# Nanobody changes at a loop of a bacterial nucleotidyl transferase domain

The nanobody covered a patch of loop and neighbouring helix on a bacterial polymerase nucleotidyl transferase domain-containing protein. Along the loop ran an aspartate, a threonine, a leucine, a histidine and an arginine, placing charged, polar and hydrophobic groups side by side. All structures and outcomes described here were computed, so each change in binding is a prediction rather than a measurement.

Target sequence: MTQAALLEHVTKTIVERFHPKRIMIFGSHARGEAGPDSDLDLFIEMDTLHRPPDRAIAISEVFGLRSWPLDIVVYTPEEVRRLRNINGTLLSVIEKEGKVLYEQR

Starting nanobody sequence: EVQLVESGGGLVQPGGSLRLSCAASGYTVSDNLNGWYRQAPGKGREFVAAIDPDGDTNYADSVKGRFTISRDNSKNTVYLQMNSLRAEDTAVYYCAAQIKELNYGLYWGQGTQVTVSS

Folding the sequences together gives this model.
Amino acid sequence: MTQAALLEHVTKTIVERFHPKRIMIFGSHARGEAGPDSDLDLFIEMDTLHRPPDRAIAISEVFGLRSWPLDIVVYTPEEVRRLRNINGTLLSVIEKEGKVLYEQR
Amino acid sequence: EVQLVESGGGLVQPGGSLRLSCAASGYTVSDNLNGWYRQAPGKGREFVAAIDPDGDTNYADSVKGRFTISRDNSKNTVYLQMNSLRAEDTAVYYCAAQIKELNYGLYWGQGTQVTVSS
């Protein structure tokens, strides 16, 4: 499965199941530096009742057993509004270096 | 099918109290994550409180010490006791559930209005 086909599949699945506001890819895949063992680093902006440590697990369970590494970061829209104007946060790095895969109109 | 029906909203003076109820059907409250969000006019939705299957609770900093989330498993119902209400608590309050057997899908009620004004 190509990177483009994988990203399309992952994006569609997350949108259908979780109805996020936004999905971005970041890290080595966004910089064009990914090798065969590079993680997919995804940022997802969505409402959730989960505490931060549990958010990624809930989403990754949709994909079951995987042959490809996946790292997920979830912020709520409220957290994004609070954090995007603060330099040095992970969010600021993601928004500077990442690429949007999906954004709700 | 999952349904969440809020009730108990209304008009209250500052310093007053309200208890919101969320009657749930289509899933078991005690087995899943339940909570409340709110949305004030012209603002985005914000997290208020959640209770997990173990009974552990989590609150937004703005409501800690004033609001208490609870549940009655025999009635499949979630509650939000709101004390010491302030004007900034004025919002539509939404019951929400995150249901593990439905891939942690987030389900919303239709909302109940809480208005705090003198």

Residues are numbered sequentially along each chain, not by an antibody scheme. Each mutant was made from the best design so far, called the reference, and compared with it.

## Mutant 1: L106H

In the starting design, L106 of the nanobody's CDR3 rested against target D47 and L49. Its replacement by histidine was predicted to be strongly deleterious. No reliable model of the complex emerged, so the new contacts were unknown. A polar ring was plausibly a poor substitute for leucine beside the hydrophobic target L49.

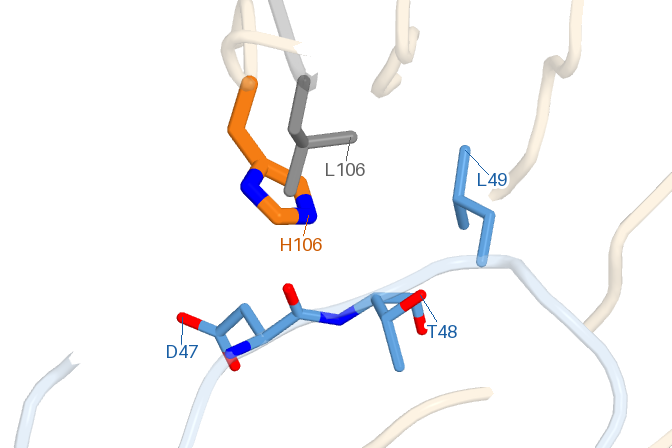
L106H is shown with target D47, T48 and L49, with the old side chain in gray, the new one in orange and target residues in blue. In every panel, a dashed line is a polar contact in that particular model; some don't hold up in repeat predictions, and the text doesn't count them.

## Mutant 2: L102F

L102, also in CDR3, had no persistent contact with the target. With phenylalanine in its place, predicted binding was essentially unchanged. The ring found no lasting partner either, which probably explained why the extra hydrophobic surface brought nothing.

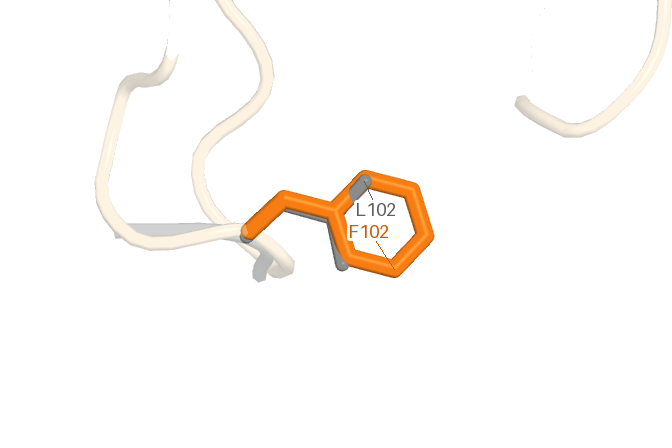
L102F is shown with no target residue near enough to be drawn.

## Mutant 3: L106T

Threonine replaced the CDR3 leucine that lay against target D47 and L49. This mutant was predicted to bind worse. T106 formed a hydrogen bond to the backbone of target D47 but did not pack against L49, and nanobody Q98 lost its hold on target H50. The new bond and some added contacts elsewhere apparently could not repay these losses.

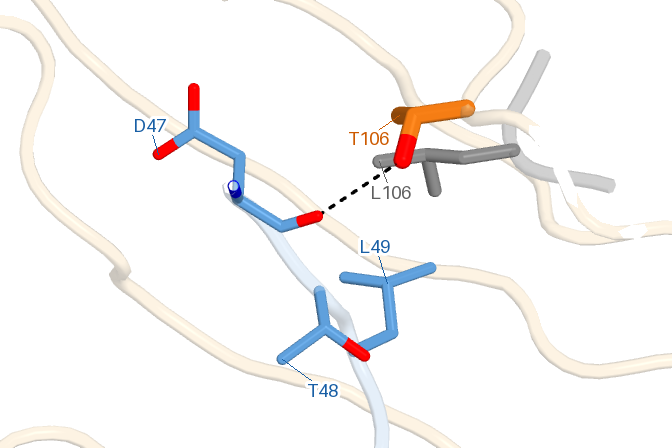
L106T is shown with target D47, T48 and L49.

## Mutant 4: N58E/L106K

Glutamate replaced N58 of CDR2, which touched target R51, and lysine replaced L106, next to target D47 and L49. Together they were predicted to weaken binding severely, and the complex could not be modelled with confidence. Each new charge had an opposite charge within possible reach, but lysine also brought a charge to a hydrophobic contact. That was a plausible cause, although the two changes could not be separated.

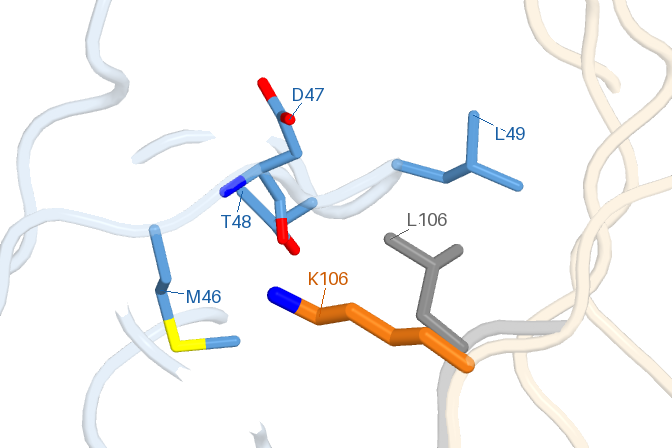
L106K, laid onto the pose of the reference, is shown with target M46, D47, T48 and L49.

## Mutant 5: T57S

T57 of CDR2 used its backbone to hydrogen-bond with target R51. The change to serine was predicted to be neutral. S57 kept that bond, as expected for an interaction that did not involve the missing methyl group. Elsewhere, a hydrogen bond appeared between nanobody Y104 and target E61, while one between nanobody Q98 and target H50 disappeared.

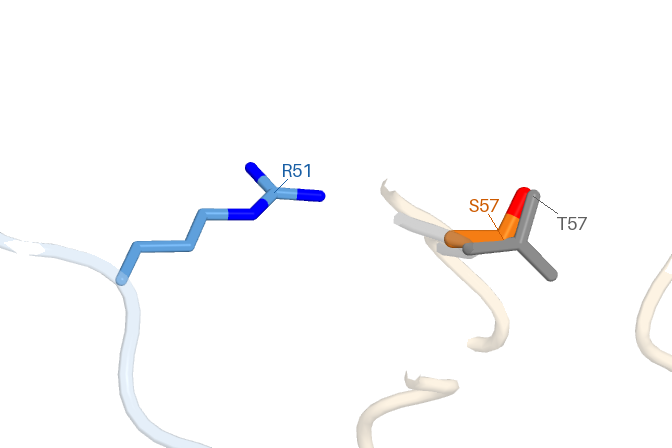
T57S is shown with target R51.

## Mutant 6: L106M

Methionine took the place of L106 against target D47 and L49. The mutant was predicted to bind about as well as the reference. M106 retained both contacts and also reached target T48, although the bond from nanobody T57 to target R51 was lost. Being nonpolar, flexible and close to leucine in size, methionine could probably fill the same space.

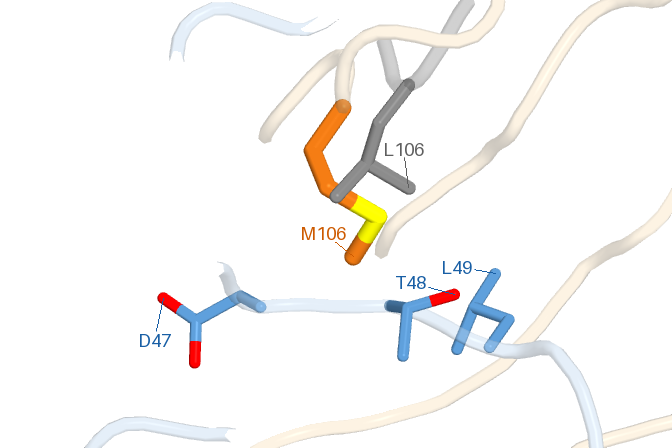
L106M is shown with target D47, T48 and L49.

## Mutant 7: L106F

The same leucine, beside target D47 and L49, was exchanged for phenylalanine. Predicted binding was reduced. F106 touched target D47, T48 and L49, just as methionine had, so these contacts alone did not explain the result. Shape may have mattered as well as hydrophobicity, with a rigid ring fitting less comfortably than an aliphatic chain.

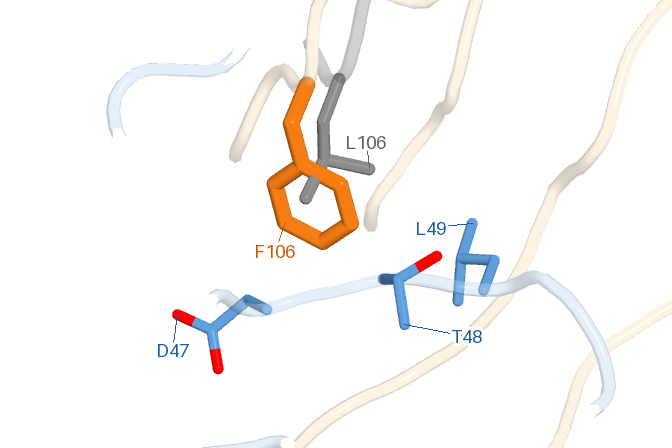
L106F is shown with target D47, T48 and L49.

## Mutant 8: N58V

N58, the CDR2 residue lying against target R51, became valine. The change was predicted to impair binding. V58 still touched the arginine, and no contact was lost. One possible explanation was that a branched, nonpolar side chain made a poorer neighbour for the charged guanidinium group than a polar amide did.

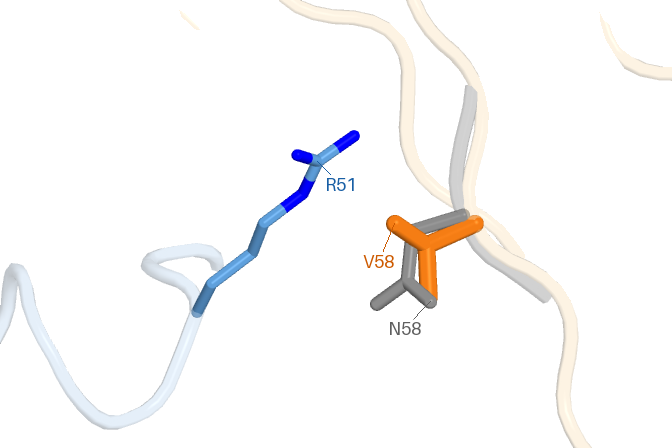
N58V is shown with target R51.

## Mutant 9: N58D/Q98H

Aspartate replaced N58, beside target R51, and histidine replaced Q98 of CDR3. The glutamine had hydrogen-bonded to target T48, H50 and the backbone of L49, and had also leaned on H50. This mutant was predicted to bind better and became the reference.

D58 formed a salt bridge with target R51. H98 kept the bonds to target T48 and the L49 backbone, lost the one to H50, and lay against all three residues. Nanobody A50 gained contact with target L49, L106 reached target T48, and G105 made a backbone-to-backbone hydrogen bond with target R17. Meanwhile nanobody A96 drew away from target L49, and Y104 from target H50 and A58. Charge pairing and broader packing could both have helped, but neither change was tested alone.

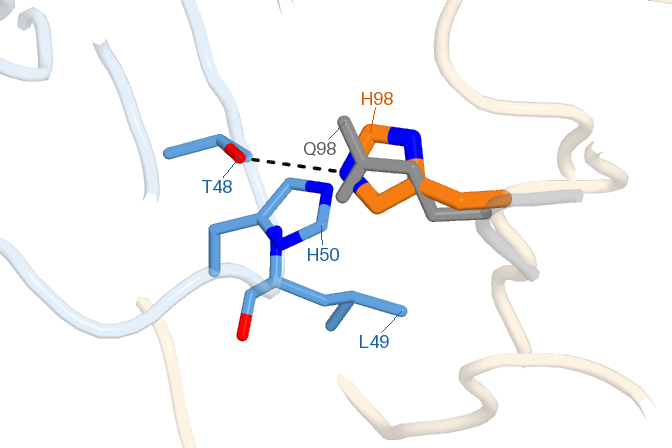
Q98H is shown with target T48, L49 and H50.

## Mutant 10: L106H

In the new reference, L106 contacted target D47, T48 and L49. Histidine at this position was predicted to be highly deleterious. H106 hydrogen-bonded to the backbone of target D47 and touched T48, but left L49, while nanobody H98 lost its bond to target T48. As with threonine, a polar bond seemed a poor exchange for leucine-to-leucine packing.

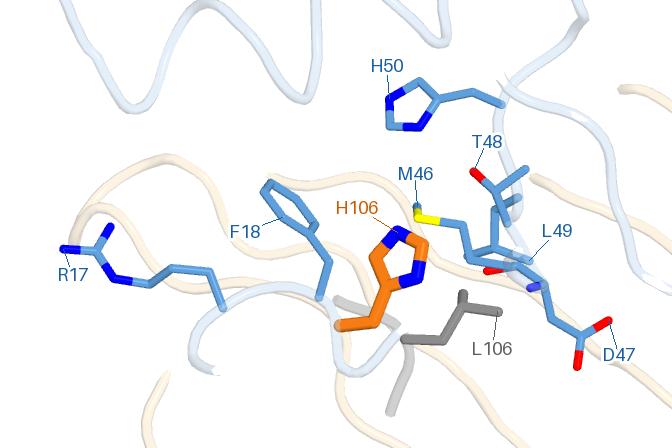
L106H is shown with target residues including D47, T48 and L49.

## Mutant 11: L33F

L33 of CDR1 sat against target L49 and H50. Enlarging it to phenylalanine was predicted to weaken binding. F33 had the same partners and nothing shifted elsewhere, so the contacts offered no explanation. The ring may simply have fitted the space less well than leucine.

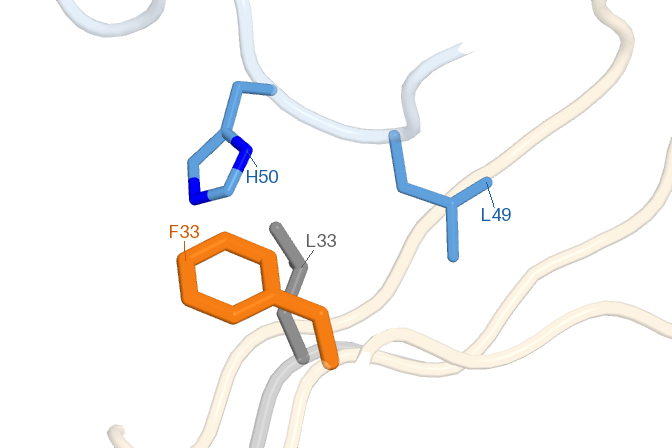
L33F is shown with target L49 and H50.

## Mutant 12: N34L/L106T

N34 of CDR1, which only grazed target L49, became leucine, and L106, in contact with target D47, T48 and L49, became threonine. The mutant was predicted to bind much worse, and no dependable binding arrangement was found. L106T had been unfavorable by itself in the starting design and probably contributed, but the share of N34L remained unknown.

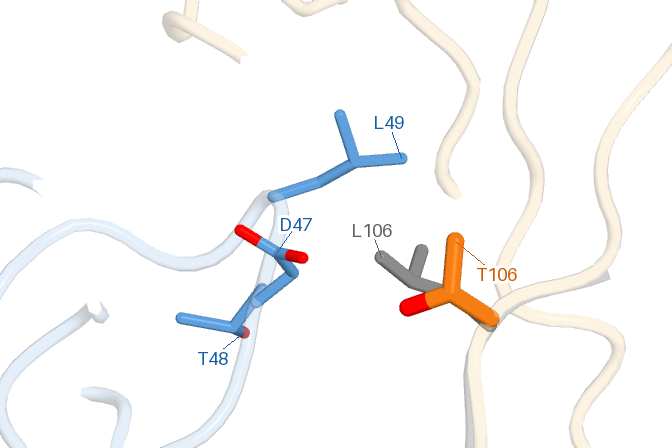
L106T is shown with target D47, T48 and L49.

## Mutant 13: A96V

A96, at the base of CDR3, made only glancing contact with target L49. Valine left predicted binding about the same. The larger side chain did settle against that leucine, but nanobody L33, Y37, F47, A50, H98 and L106 already surrounded it, perhaps leaving little to gain.

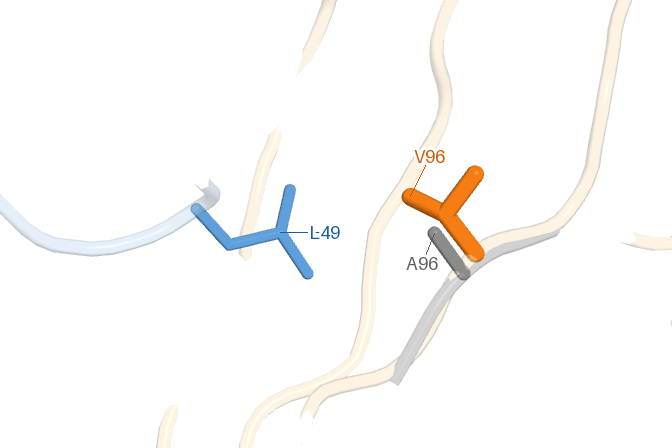
A96V is shown with target L49.

## Mutant 14: D58E/Y104I

Glutamate replaced D58, the salt-bridge partner of target R51, and isoleucine replaced Y104 of CDR3, which now just brushed target R17. The combination was predicted to be neutral. E58 kept the salt bridge without the packing, nanobody D52 also paired with target R51, and I104 skimmed target R17 and F18. Either acid seemed able to serve at position 58, although opposing effects of the two changes could have cancelled.

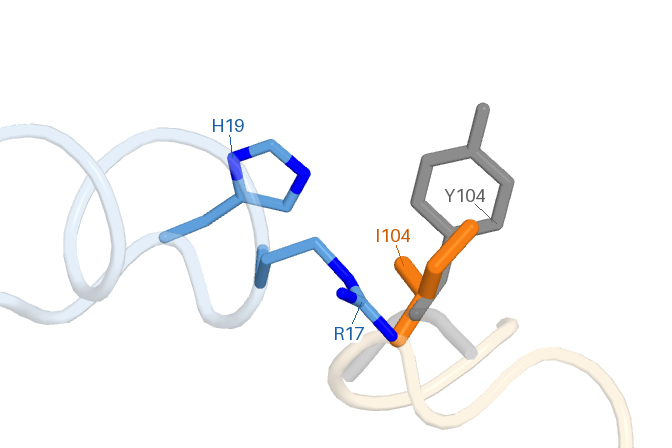
Y104I is shown with target R17 and H19.

## Mutant 15: Y104G

Y104, with its marginal contact to target R17, was changed to glycine. This was predicted to improve binding, and the mutant became the reference. G104 itself scarcely met target R17 and F18, but a salt bridge appeared between framework R45 of the nanobody and target D47. The effect was probably indirect. Glycine allows backbone conformations that tyrosine and isoleucine disfavor, and may have let CDR3 and the framework settle more comfortably.

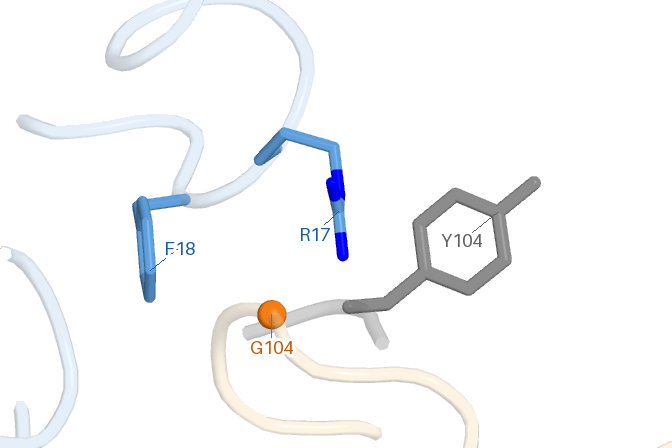
Y104G is shown with target R17 and F18.

## Mutant 16: L106H

With glycine now nearby, histidine again replaced L106 against target D47, T48 and L49. Predicted binding was reduced. H106 touched target F18, M46 and T48, and its backbone hydrogen-bonded to target R17 and H19. However, it left target D47 and L49, and nanobody R45 lost both its salt bridge to target D47 and its backbone bond to target R81. The new contacts apparently did not make up for those displaced.

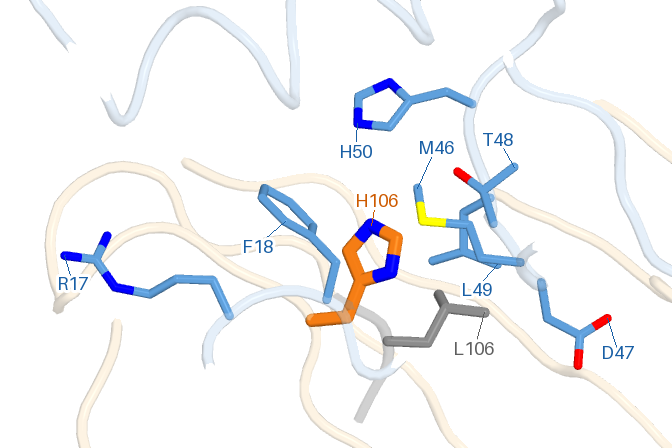
L106H is shown with target residues including R17, F18, M46, T48 and L49.

## Mutant 17: L33I/H98Q

Isoleucine replaced L33, next to target L49 and H50, and H98, which spanned target T48 to H50, reverted to glutamine. The pair was predicted to impair binding greatly. I33 kept the same partners, and Q98 kept the hydrogen bonds but no longer packed against target T48. Also lost were the contacts of nanobody R45 with target D47, A50 with target L49, and G105 with target R17. The latter two had arrived with N58D/Q98H, hinting that histidine helped seat the binder, but the altered branching at position 33 could also have been responsible.

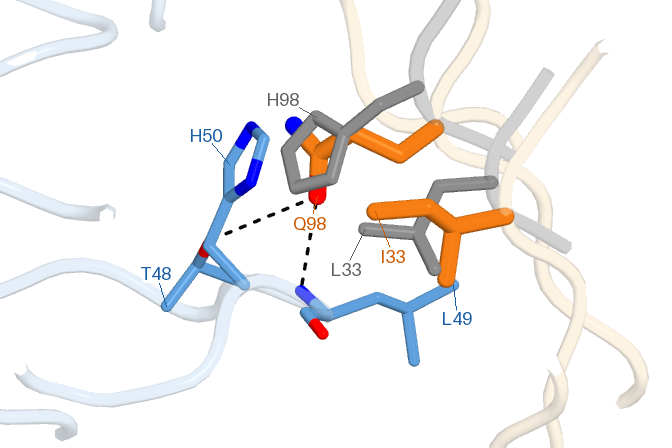
L33I/H98Q is shown with target T48, L49 and H50.

## The final design: N58D/Q98H/Y104G

The best design was mutant 15, carrying N58D/Q98H/Y104G. It was predicted to bind far better than the starting nanobody, and its interface was modelled with confidence.

Final nanobody sequence: EVQLVESGGGLVQPGGSLRLSCAASGYTVSDNLNGWYRQAPGKGREFVAAIDPDGDTDYADSVKGRFTISRDNSKNTVYLQMNSLRAEDTAVYYCAAHIKELNGGLYWGQGTQVTVSS

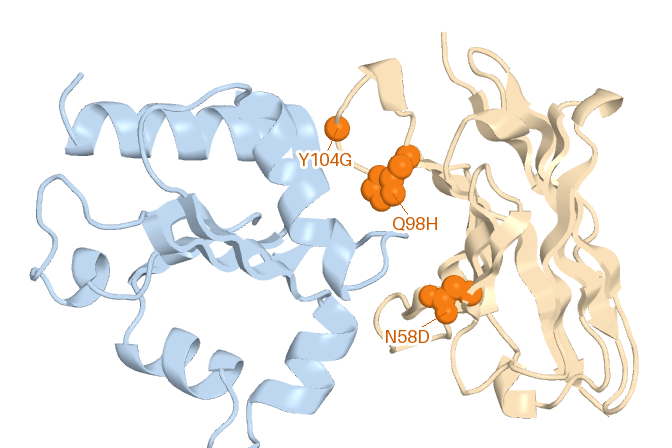
The whole final complex is shown with the target in pale blue, the nanobody in pale orange and the side chains that differ from the start as orange spheres.

## What the target wants from a binder

The predictions favored a close, largely nonpolar enclosure for target L49, supplied by nanobody L33, Y37, F47, A50, H98 and L106. Position 106 was best served by leucine or methionine, and leucine was preferred to phenylalanine at position 33.

Around this core, the favored design offered matching polar groups. An acid at nanobody position 58 paired with target R51, and H98 combined packing with hydrogen bonds to target T48 and the L49 backbone, although their separate benefits were not established. Framework Y37, R45 and W108 flanked target D47 but were never varied. Glycine was favored at position 104, while the changes tried alone at 57, 96 and 102 made little difference.

The predictions argued against polar or aromatic side chains at nanobody position 106, valine at 58 and phenylalanine at 33, and against the combinations N58E/L106K, N34L/L106T and L33I/H98Q. Above all, they disfavored giving up the packing around target L49 in exchange for a new hydrogen bond.